Engineer: This site on human FERM and PDZ domain-containing protein 2 (FRMPD2) mixes strand backbone, nonpolar side chains and charges of both signs. A binder has to make up for the water it displaces from the polar groups, and our candidate is a nanobody.

The target sequence is: RDLCVVLLNGQHLEVKCDVESTVGAVFNAVTSFANLEELTYFGLAYMKSKEFFFLDSETRLCKIAPEGWREQPQKTSMNTFTLFLRIKFFVSHYGLLQHSLTRHQFYLQLRKDILEERLYCNEEILLQLGVLALQAEFGNYPKEQVESKPYFHVEDYIPASLIERMTALRVQVEVSEMHRLSSALWGEDAELKFLRVTQQLPEYGVLVHQVFSEKRRPEEEMALGICAKGVIVYEVKNNSRIAMLRFQWRETGKISTYQKKFTITSSVTGKKHTFVTDSAKTSKYLLDLCSAQHGFNAQMG

The starting nanobody is: EVQLVESGGGLVQPGGSLTLSCAASGFTFSDYALAWYRQAPGKKRELVAGITSGGSTVYMDSVKGRFTISRDNAKNSVYLQMNSLRAEDTAVYYCAKEFGYDYLTGTYYFDYWGQGTLVTVSS

This is the structural model for those sequences.
């Protein structure tokens, strides 16, 4: 049987496996192909409703595969099995990463998350990050360039929502001018500066998942942001999220689940905060994700 | 609806053996940790043994080497094998399911939904 793993560089890797193979076996094959040595930050995830859900290494592929994948070896839209190599654990500073290839993977994911509007920041920072990505790929501004003549596609460096607000022409002119005036910076040095900027963002390393309010009727859309530092509770309106509550792990007494419900109890106040998820499996996943992020935080000291 | 049904309790002589069983339903059994608790007359409930979804076990000191917790994910069941029973093991035994994680103690904590099964160790 075949499955597709999407790497952070955009490459689609076809992996041959048994129907009884585990996620761990696929992970080992993929990370070996990519020559990754610092494996603890990475995981395999599936996508559901534009959200990534990380898989345990012992999970059997047949338990998560699309209908028909086990029975029919030929590829169809109904039996296409796709997993994603993603970063699950984000270090507080890129200097903690031992290998340049690992830092490059962090750069690739953060760049993709900016472009796909999974990680938010203001327009000035978005333009700065676009220029840094240009520098990483092209280095200096082209010597024989006519200022109005494009040498890059704005969509590859700037998120669609900003292009819509500023227009493609204005974005192209602004990014080109910033690139022309920038200090010489190329390759890994530009990527490190990109990482330095993104690691300062409030939502750096935050894994966001949709939930709903238990107490408000009708149920309002909310989100939980789970990261090394703790849990962030968001209210979601008009495709915009606003942080309402933050729990550092030391302020978190207990997390519990019951069926579709996920409850955080504050160790400071004793107050319980309950959210509704789409399934008992999602509630359990979120509890386990919190536990994993808490454990990672303890290791970083 | 989560259900935990304990069985296998009874009267046994000191030094004897007994196997408790717990049938579970209403949740994905293999995803959760399970535990056995007991409560002797006039005493608070105490954790006897626990087993994680991955099979790692923990025991209270007084039962180490005498009791064994195990699970069968195909049968949605958890077991407590009790050997070398003593009078102080007399209690109602409760099966419990992982309810959450306690960040102050750094451990999972459990809840129980069954009536328990009585174990009496007496000559």
């Amino acid at each position: 049987r075949d499955l597709c793993v999407v790497l952070l560089n955009g490459q689609h890797l076809e992996v041959k496996c048994d129907v009884e193979s585990t996620v761990g076996a696929v992970f080992n094959a993929v990370t070996s192909f990519a020559n990754l040595e610092e494996l603890t930050y990475f995981g395999l995830a599936y996508m559901k409703s534009k959200e990534f859900f990380f898989l345990d290494s012992e999970t059997r592929l047949c338990k998560i595969a699309p209908e028909g994948w086990r029975e029919q070896p030929q590829k169809t839209s109904m039996n296409t099995f796709t997993l994603f190599l993603r970063i699950k654990f984000f270090v507080s500073h890129y200097g903690l990463l031992q290998h340049s290839l690992t830092r490059h993977q962090f750069y690739l994911q953060l760049r993709k998350d900016i472009l796909e509007e999974r990680l938010y920041c203001n327009e000035e920072i978005l333009l700065q990050l676009g220029v840094l990505a240009l520098q990483a790929e092209f280095g200096n501004y082209p010597k024989e360039q006519v200022e109005s003549k494009p040498y890059f596609h704005v969509e590859d460096y700037i998120p669609a929502s900003l292009i819509e607000r500023m227009t493609a022409l204005r974005v192209q002119v602004e990014v080109s001018e910033m690139h022309r005036l920038s200090s010489a910076l190329w390759g890994e040095d530009a990527e490190l500066k990109f990482l330095r900027v993104t690691q300062q963002l409030p939502e750096y390393g935050v894994l966001v998942h949709q939930v709903f309010s238990e107490k408000r009727r009708p149920e309002e859309e909310m989100a939980l942001g789970i990261c090394a530092k703790g849990v962030i509770v968001y209210e979601v309106k008009n495709n915009s999220r606003i942080a309402m509550l933050r729990f550092q792990w030391r302020e978190t007494g207990k997390i519990s689940t019951y069926q579709k419900k996920f409850t955080i109890t504050s160790s400071v106040t004793g107050k319980k905060h309950t959210f509704v998820t789409d399934s008992a499996k999602t509630s359990k996943y979120l509890l386990d994700l919190c536990s994993a992020q808490h454990g990672f935080n303890a290791q970083m000291g | 609806e989560v259900q935990l049904v304990e069985s296998g309790g009874g009267l046994v002589q000191p030094g004897g053996s007994l196997t408790l069983s717990c049938a579970a339903s209403g949740f994905t059994f293999s995803d959760y940790a399970l535990a056995w608790y007991r409560q002797a007359p006039g005493k608070k409930r105490e954790l006897v043994a626990g087993i994680t979804s991955g099979g790692s076990t923990v025991y209270m000191d007084s039962v180490k080497g005498r009791f064994t917790i195990s699970r069968d994910n195909a049968k949605n069941s958890v077991y407590l094998q009790m050997n070398s029973l003593r009078a102080e093991d007399t209690a109602v035994y409760y099966c419990a399911k992982e309810f959450g994680y306690d960040y102050l103690t750094g451990t999972y904590y459990f809840d129980y939904w069954g009536q328990g099964t009585l174990v009496t160790v007496s000559s």

Analyst: All structures and binding outcomes here are computed, not measured. Numbering is sequential along each chain, with no antibody scheme. At the start, the binder's CDR3 makes backbone hydrogen bonds with target Gly253, Ile255 and Thr257, while binder Asp31 and Glu98 form salt bridges with target Lys281 and Lys284, respectively.

Engineer: The first step is Tyr103→Ile with Leu104→Phe, in CDR3. Tyr103 lies against target Trp249, His294 and the stretch from Thr252 to Ile255, while Leu104 grazes Gly253. Would this be a step backward?

Analyst: No, a large predicted step forward, and it becomes the running best. Ile103 keeps the backbone bond to target Gly253 but stops packing against Lys254 and Ile255, and Phe104 stays peripheral. Binder Tyr101, Tyr108 and Tyr112 gain contact with target Leu287, Ser291 and Tyr258, respectively. A smaller residue at 103 may let the loop settle, though neither mutation is isolated.

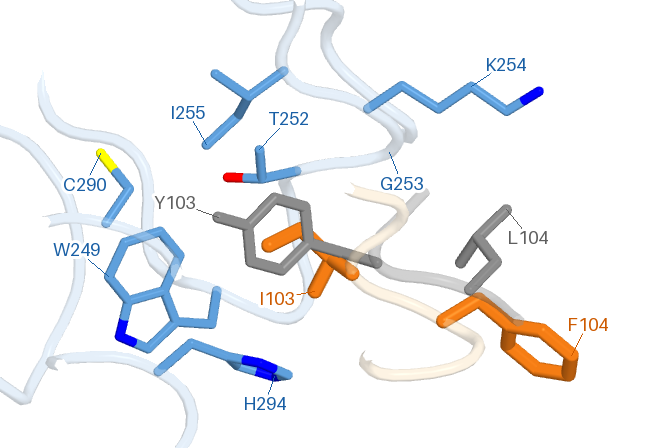
Tyr103→Ile and Leu104→Phe near target Trp249, Gly253 and His294, with old side chains gray, new ones orange and target residues blue. Each close-up shows one of several predicted models, with close polar atoms joined by dashes; the text goes by what most predictions agree on, which may be fewer bonds.

Engineer: Next come Ile103→Ser, Phe104→Leu and Tyr108→Thr. Ile103 rests on target Trp249 and His294, Phe104 skims Gly253, and Tyr108 covers Leu287 while hydrogen bonding to Asp288 and Ser291. Is this an improvement?

Analyst: No, a large predicted regression. The nanobody docks differently, with Ser103 bonding to target Thr257, Leu104 meeting Tyr258 and Gln259, and Thr108 finding no steady partner. Losing nonpolar bulk at both 103 and 108 probably undermines the earlier pose.

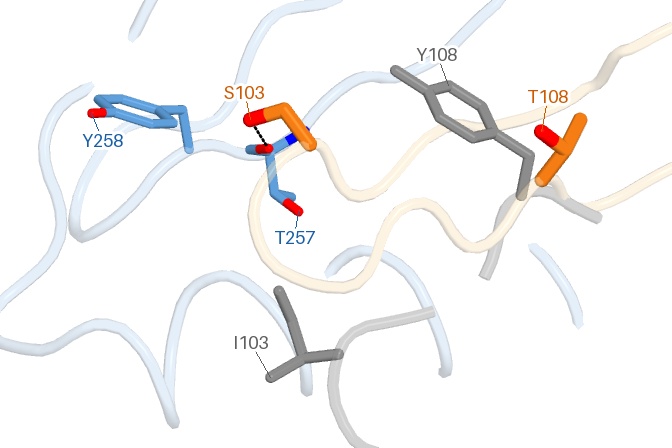
Ile103→Ser and Tyr108→Thr with target Thr257 and Tyr258, the old binder overlaid on the new pose.

Engineer: Suppose Ile103→Ser and Phe104→Leu, beside target Gly253, come with Thr28→Tyr at a CDR1 position lacking steady contact. Would binding get stronger?

Analyst: No, it is predicted to weaken. The pose shifts again: Tyr28 reaches target Val268, Thr269 and Gly270, Ser103 bonds to Thr257, and Leu104 sits free. These contacts apparently cannot replace the earlier fit.

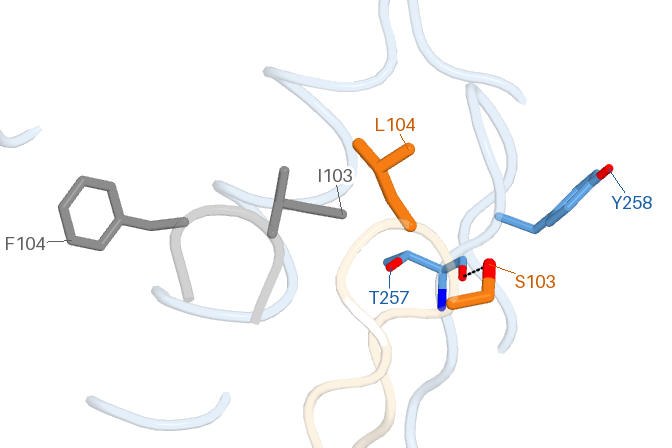
Ile103→Ser and Phe104→Leu with target Thr257 and Tyr258, the old binder overlaid on the new pose.

Engineer: Now that same CDR3 pair joins Tyr101→Glu. Tyr101 lies along target Leu287, Ser291 and His294, hydrogen bonding to the histidine. Is the combination affinity-enhancing, reducing or neutral?

Analyst: Affinity-reducing, by prediction. In an altered pose, Glu101 forms a salt bridge with target Lys254, Ser103 meets Thr257 and Tyr258, and Leu104 touches Gln259. Every Ser103 variant moves, whereas Leu104 is already in the starting design, so serine is the likelier cause.

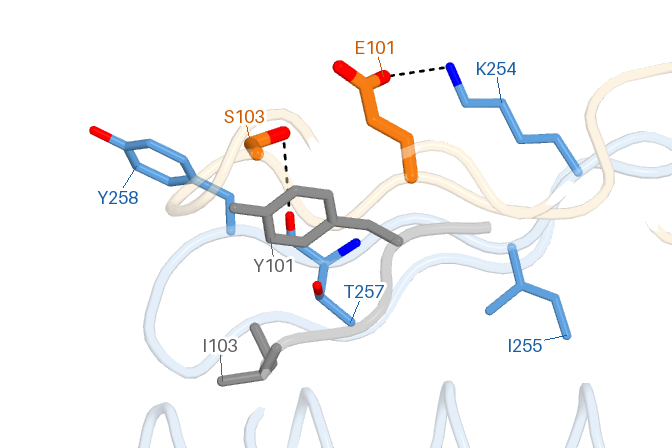
Tyr101→Glu and Ile103→Ser with target Lys254, Ile255 and Thr257, the old binder overlaid on the new pose.

Engineer: Ser56 in CDR2 has no steady partner. Is Ser56→Lys deleterious?

Analyst: No, it is predicted to be neutral and is not kept. Lys56 pairs with target Glu58, and binder Phe104 settles against target Gly253. The salt bridge may only repay the cost of stripping water from its charges.

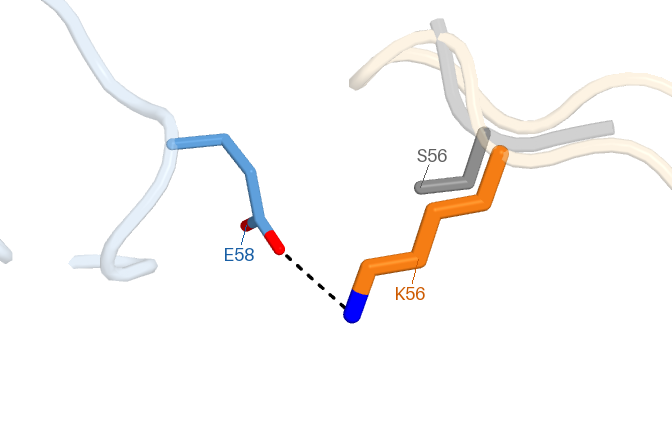
Ser56→Lys beside target Glu58.

Engineer: In CDR3, Phe99 leans on target Ser256 and shares a backbone bond with Thr257. Does Phe99→Thr gain or lose affinity?

Analyst: It gains predicted affinity and becomes the running best. The backbone bond survives, while the contact with target Ser256 goes, as does binder Tyr101's with Leu287. Those losses don't explain the gain; perhaps β-branched threonine favors the extended backbone that strand pairing needs.

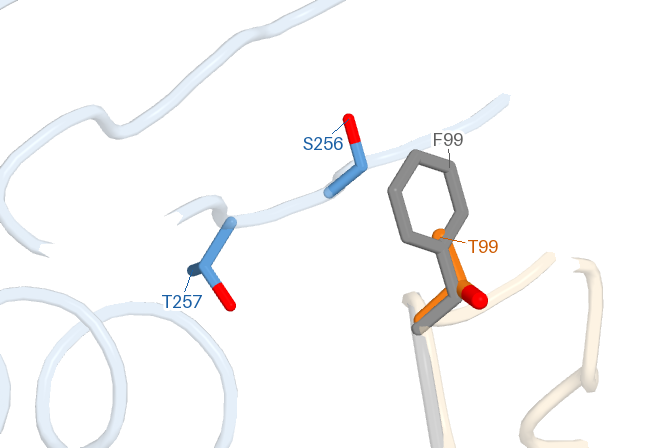
Phe99→Thr beside target Ser256 and Thr257.

Engineer: Consider Gly26→Thr, Tyr101→Thr, Asp102→Trp and Tyr109→Trp. Gly26 in CDR1 is unengaged, Tyr101 touches target Ser291 and His294, and Asp102 and Tyr109 both contact target Lys254. Would this set the binder back?

Analyst: Yes, predicted binding worsens greatly. No reliable pose emerges, so there are no new contacts to interpret. Removing one ring and adding two bulky indoles may disrupt CDR3, but no single mutation can be blamed.

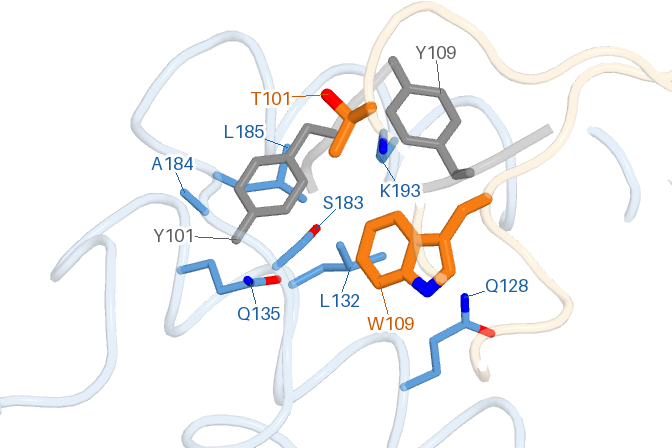
Tyr101→Thr and Tyr109→Trp with target Gln128, Leu132 and Leu185, the old binder overlaid on the new pose.

Engineer: Take Thr99→Phe, Phe104→Leu and Thr107→Glu, all in CDR3. Thr99 pairs with target Thr257, Phe104 brushes Gly253, and Thr107 has no lasting contact. Does this improve binding?

Analyst: No, it is a modelled regression. Phe99 regains target Ser256, Leu104 remains marginal, and Glu107 finds no partner. Undoing the favorable threonine at 99 plausibly contributes.

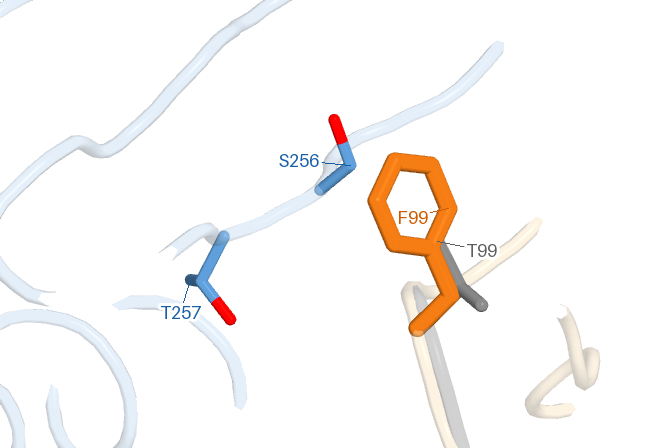
Thr99→Phe beside target Ser256 and Thr257.

Engineer: With only Thr99→Phe and Phe104→Leu, at those same contacts with target Thr257 and Gly253, would binding strengthen?

Analyst: No, it is again expected to weaken. Phe99 touches target Ser256, Leu104 grazes Gly253, and binder Tyr101 recovers target Leu287. The loss therefore doesn't require Glu107, and it fits a preference for threonine over phenylalanine at 99.

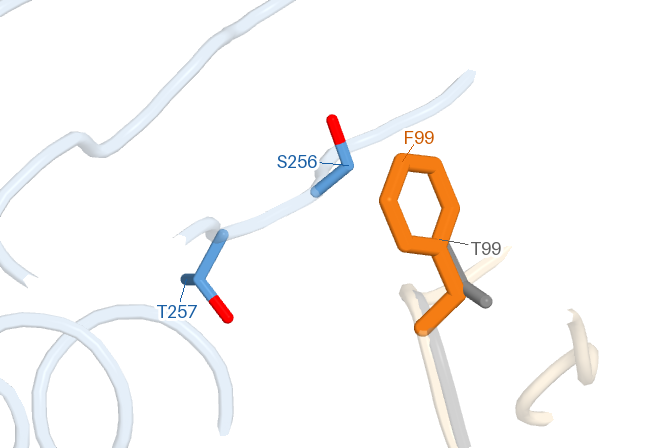
Thr99→Phe with target Ser256 and Thr257.

Engineer: This step combines Asp31→Glu and Ala33→Arg in CDR1, Gly50→Tyr in CDR2, and Ile103→Val and Phe104→Glu. Asp31 pairs with target Lys281, Ala33 and Gly50 are unengaged, Ile103 sits against target Trp249, and Phe104 skims Gly253. How would you categorise it?

Analyst: Affinity-enhancing in the prediction, and all five enter the running best. Arg33 forms a salt bridge with target Asp288, despite nearby Lys284. Val103 keeps isoleucine's contacts and adds target Ile255. Glu31 merely rests against target Lys281, Glu104 is marginal, and Tyr50 has no partner. Binder Ser56 also bonds to target Glu58, and Tyr101 regains Leu287. Arginine and valine look the likeliest contributors, but neither is isolated.

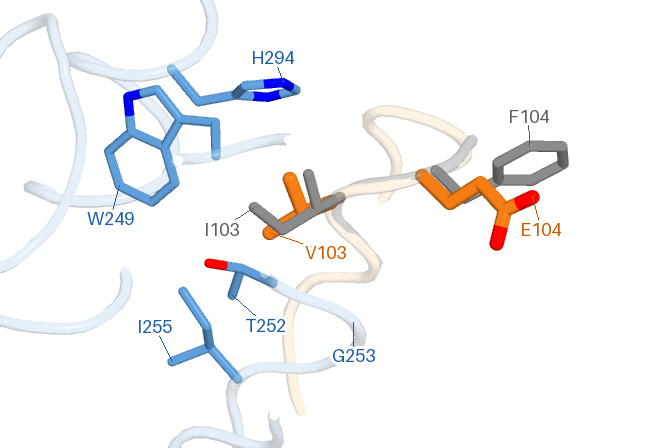
Ile103→Val and Phe104→Glu near target Trp249, Ile255 and His294.

Engineer: Glu31 now touches target Lys281, and Thr99 holds Thr257 by the backbone. Is Glu31→Asp with Thr99→Val harmful?

Analyst: No, it is computed to be neutral, so the running best stands. Asp31 bridges to target Lys63 and Lys281, Val99 keeps the backbone bond, and binder Glu1 bonds to target Gln259. Valine's similar shape may let it stand in for threonine; the added polar contacts bring no evident net benefit.

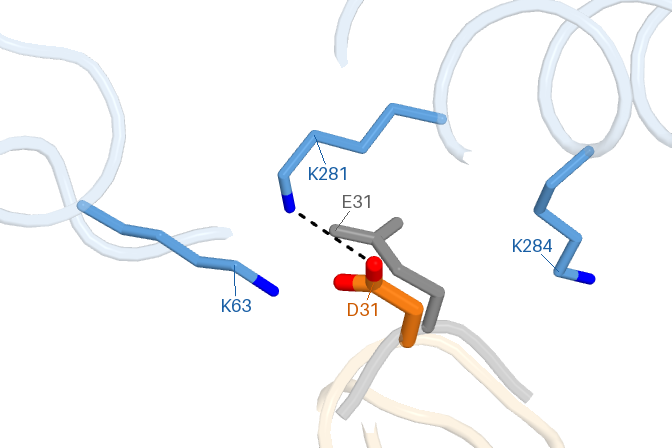
Glu31→Asp near target Lys63, Lys281 and Lys284.

Engineer: Ser30 in CDR1 makes no stable contact. Does Ser30→Asp gain or lose affinity?

Analyst: Neither; predicted affinity is about unchanged, and serine stays. Asp30 pairs with target Lys63, but binder Arg33 loses its bridge to Asp288, Ser56 its bond to Glu58, and Glu98 its packing against Lys284. The changes may cancel.

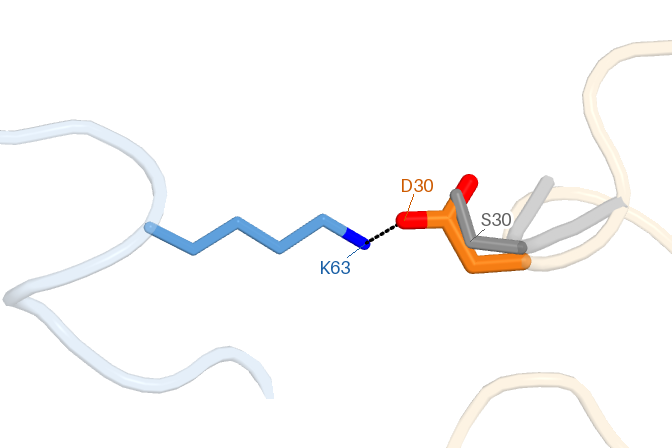
Ser30→Asp beside target Lys63.

Engineer: Next are Gly100→Ile, Tyr101→Met and Val103→Leu in CDR3. Gly100 lightly touches target Ile255, Ser256 and Leu287, Tyr101 spans Leu287, Ser291 and His294, and Val103 nestles by Trp249. Would that be a step backward?

Analyst: Yes, modelled binding is far worse, with no trustworthy placement of the nanobody. Position 100 may lack room for a side chain, and methionine cannot reproduce tyrosine's ring and hydroxyl, but the three effects can't be separated.

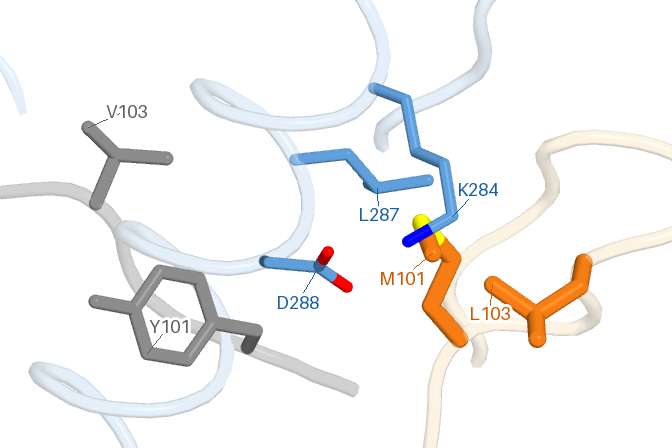
Tyr101→Met and Val103→Leu with target Lys284, Leu287 and Asp288, the old binder overlaid on the new pose.

Engineer: What about Glu31→Asp, Ser53→His and Glu104→Ala? Glu31 contacts target Lys281, Ser53 in CDR2 is free, and Glu104 brushes target Thr252 and Gly253. Is that an improvement?

Analyst: Yes, a slight predicted improvement, carried forward as the running best. His53 hydrogen bonds to target Asp56 and rests against Thr59, Asp31 pairs with Lys63, and Ala104 stays marginal. Binder Glu98 loses its packing against target Lys284. Histidine's reach to the target loop may help, though the credit is shared.

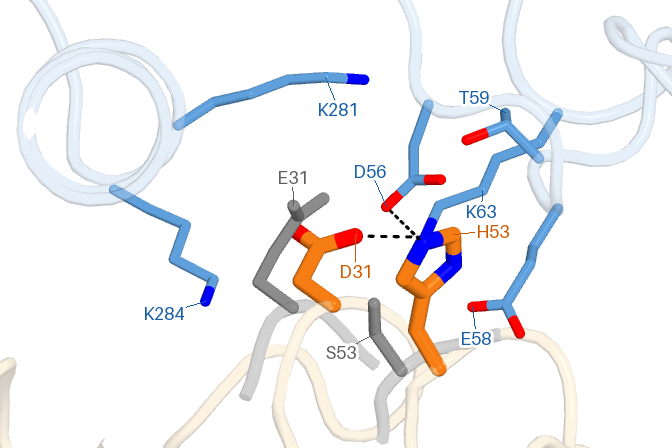
Glu31→Asp and Ser53→His near target Asp56, Thr59, Lys63 and Lys281.

Engineer: Tyr112, at the end of CDR3, only grazes target Thr257 and Tyr258. With Tyr112→Val, would binding get stronger?

Analyst: No, it is expected to stay about the same, and tyrosine remains. Val112 has no steady contact, which suggests the ring contributes little here.

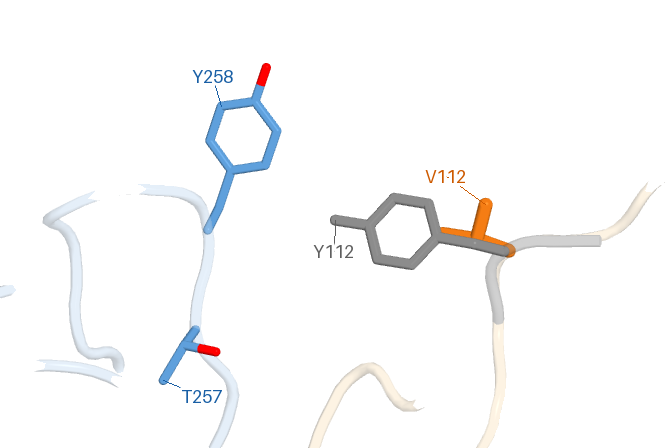
Tyr112→Val near target Thr257 and Tyr258.

Engineer: Categorise Thr99→Val, Thr107→Lys and Phe110→Tyr. Of these CDR3 residues, only Thr99 steadily engages the target, at Thr257.

Analyst: Affinity-neutral as modelled, and not adopted. Val99 preserves the backbone bond, while Lys107 and Tyr110 find no partners. Binder Glu98 regains packing against target Lys284, and His53 loses its packing against Asp56 and Thr59. Again, either small β-branched residue seems acceptable at 99.

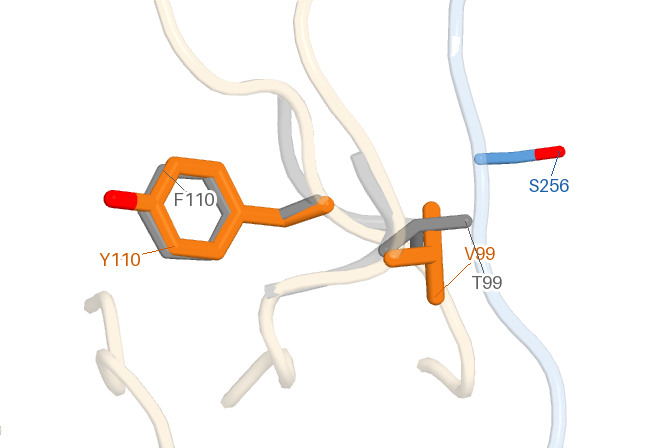
Thr99→Val and Phe110→Tyr with target Ser256.

Engineer: Gly54 in CDR2 just reaches target Glu58. Is Gly54→Tyr deleterious?

Analyst: No, the prediction is neutral, and glycine stays. Tyr54 covers target Asp56, Glu58 and Thr59, bonding to Thr59, and binder Tyr112 meets target Tyr258. However, binder Asp31 loses its bridge to Lys63, Thr52 its bond to Glu58, and His53 its packing against Asp56. The ring seems to trade existing contacts for its own.

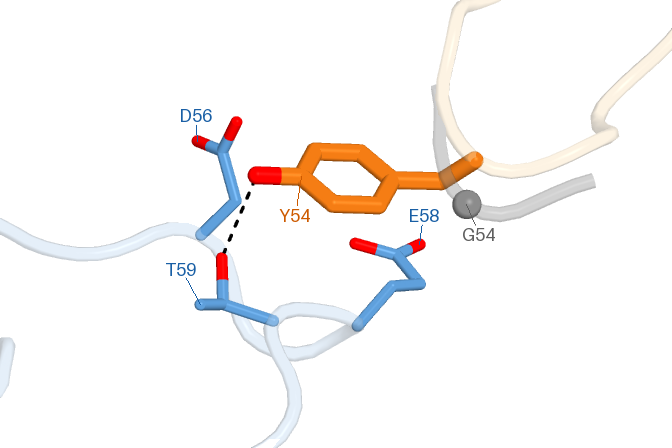
Gly54→Tyr beside target Asp56, Glu58 and Thr59.

Engineer: Which design comes out best overall?

Analyst: The one from the step introducing His53, predicted to bind far better than the start, with a confidently modelled interface. Its net mutations are Ala33→Arg, Gly50→Tyr, Ser53→His, Phe99→Thr, Tyr103→Val and Leu104→Ala.

Its sequence is: EVQLVESGGGLVQPGGSLTLSCAASGFTFSDYRLAWYRQAPGKKRELVAYITHGGSTVYMDSVKGRFTISRDNAKNSVYLQMNSLRAEDTAVYYCAKETGYDVATGTYYFDYWGQGTLVTVSS

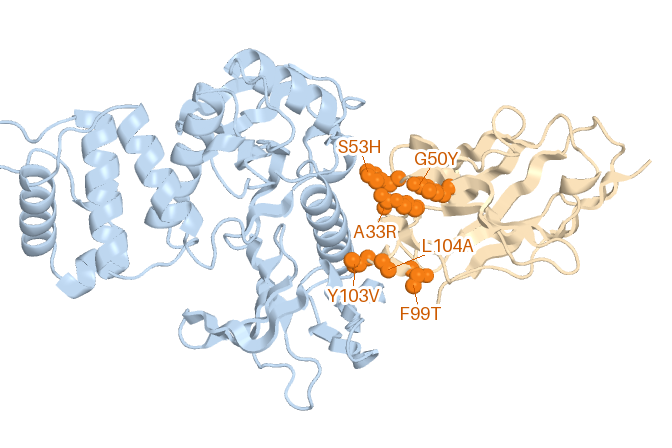
The whole final complex, with the target pale blue, the binder pale orange and side chains that differ from the start as orange spheres.

Engineer: So what does this target want from a binder?

Analyst: The predictions favor a CDR3 whose backbone at 99, 101 and 103 pairs with target Thr257, Ile255 and Gly253. They prefer threonine or valine at 99, and valine or isoleucine at 103 against target Trp249 and His294. The best designs retain Gly100, keep Tyr101 and Tyr108 on the target helix around Leu287, and place Asp102 and Tyr109 against target Lys254.

Around that core, they favor complementary polar groups: binder Arg33, Glu98 and Asp31 opposite target Asp288, Lys284 and Lys63, and binder Thr52, His53 and Ser56 bonding to the target's Asp56 and Glu58. Most of these preferences rest on combined mutations or modelled contacts alone. The predictions disfavor phenylalanine at 99 and the combinations that put serine at 103 or replace Tyr101 or Tyr108. Extra contacts at the rim often bring no predicted gain, particularly when they displace others.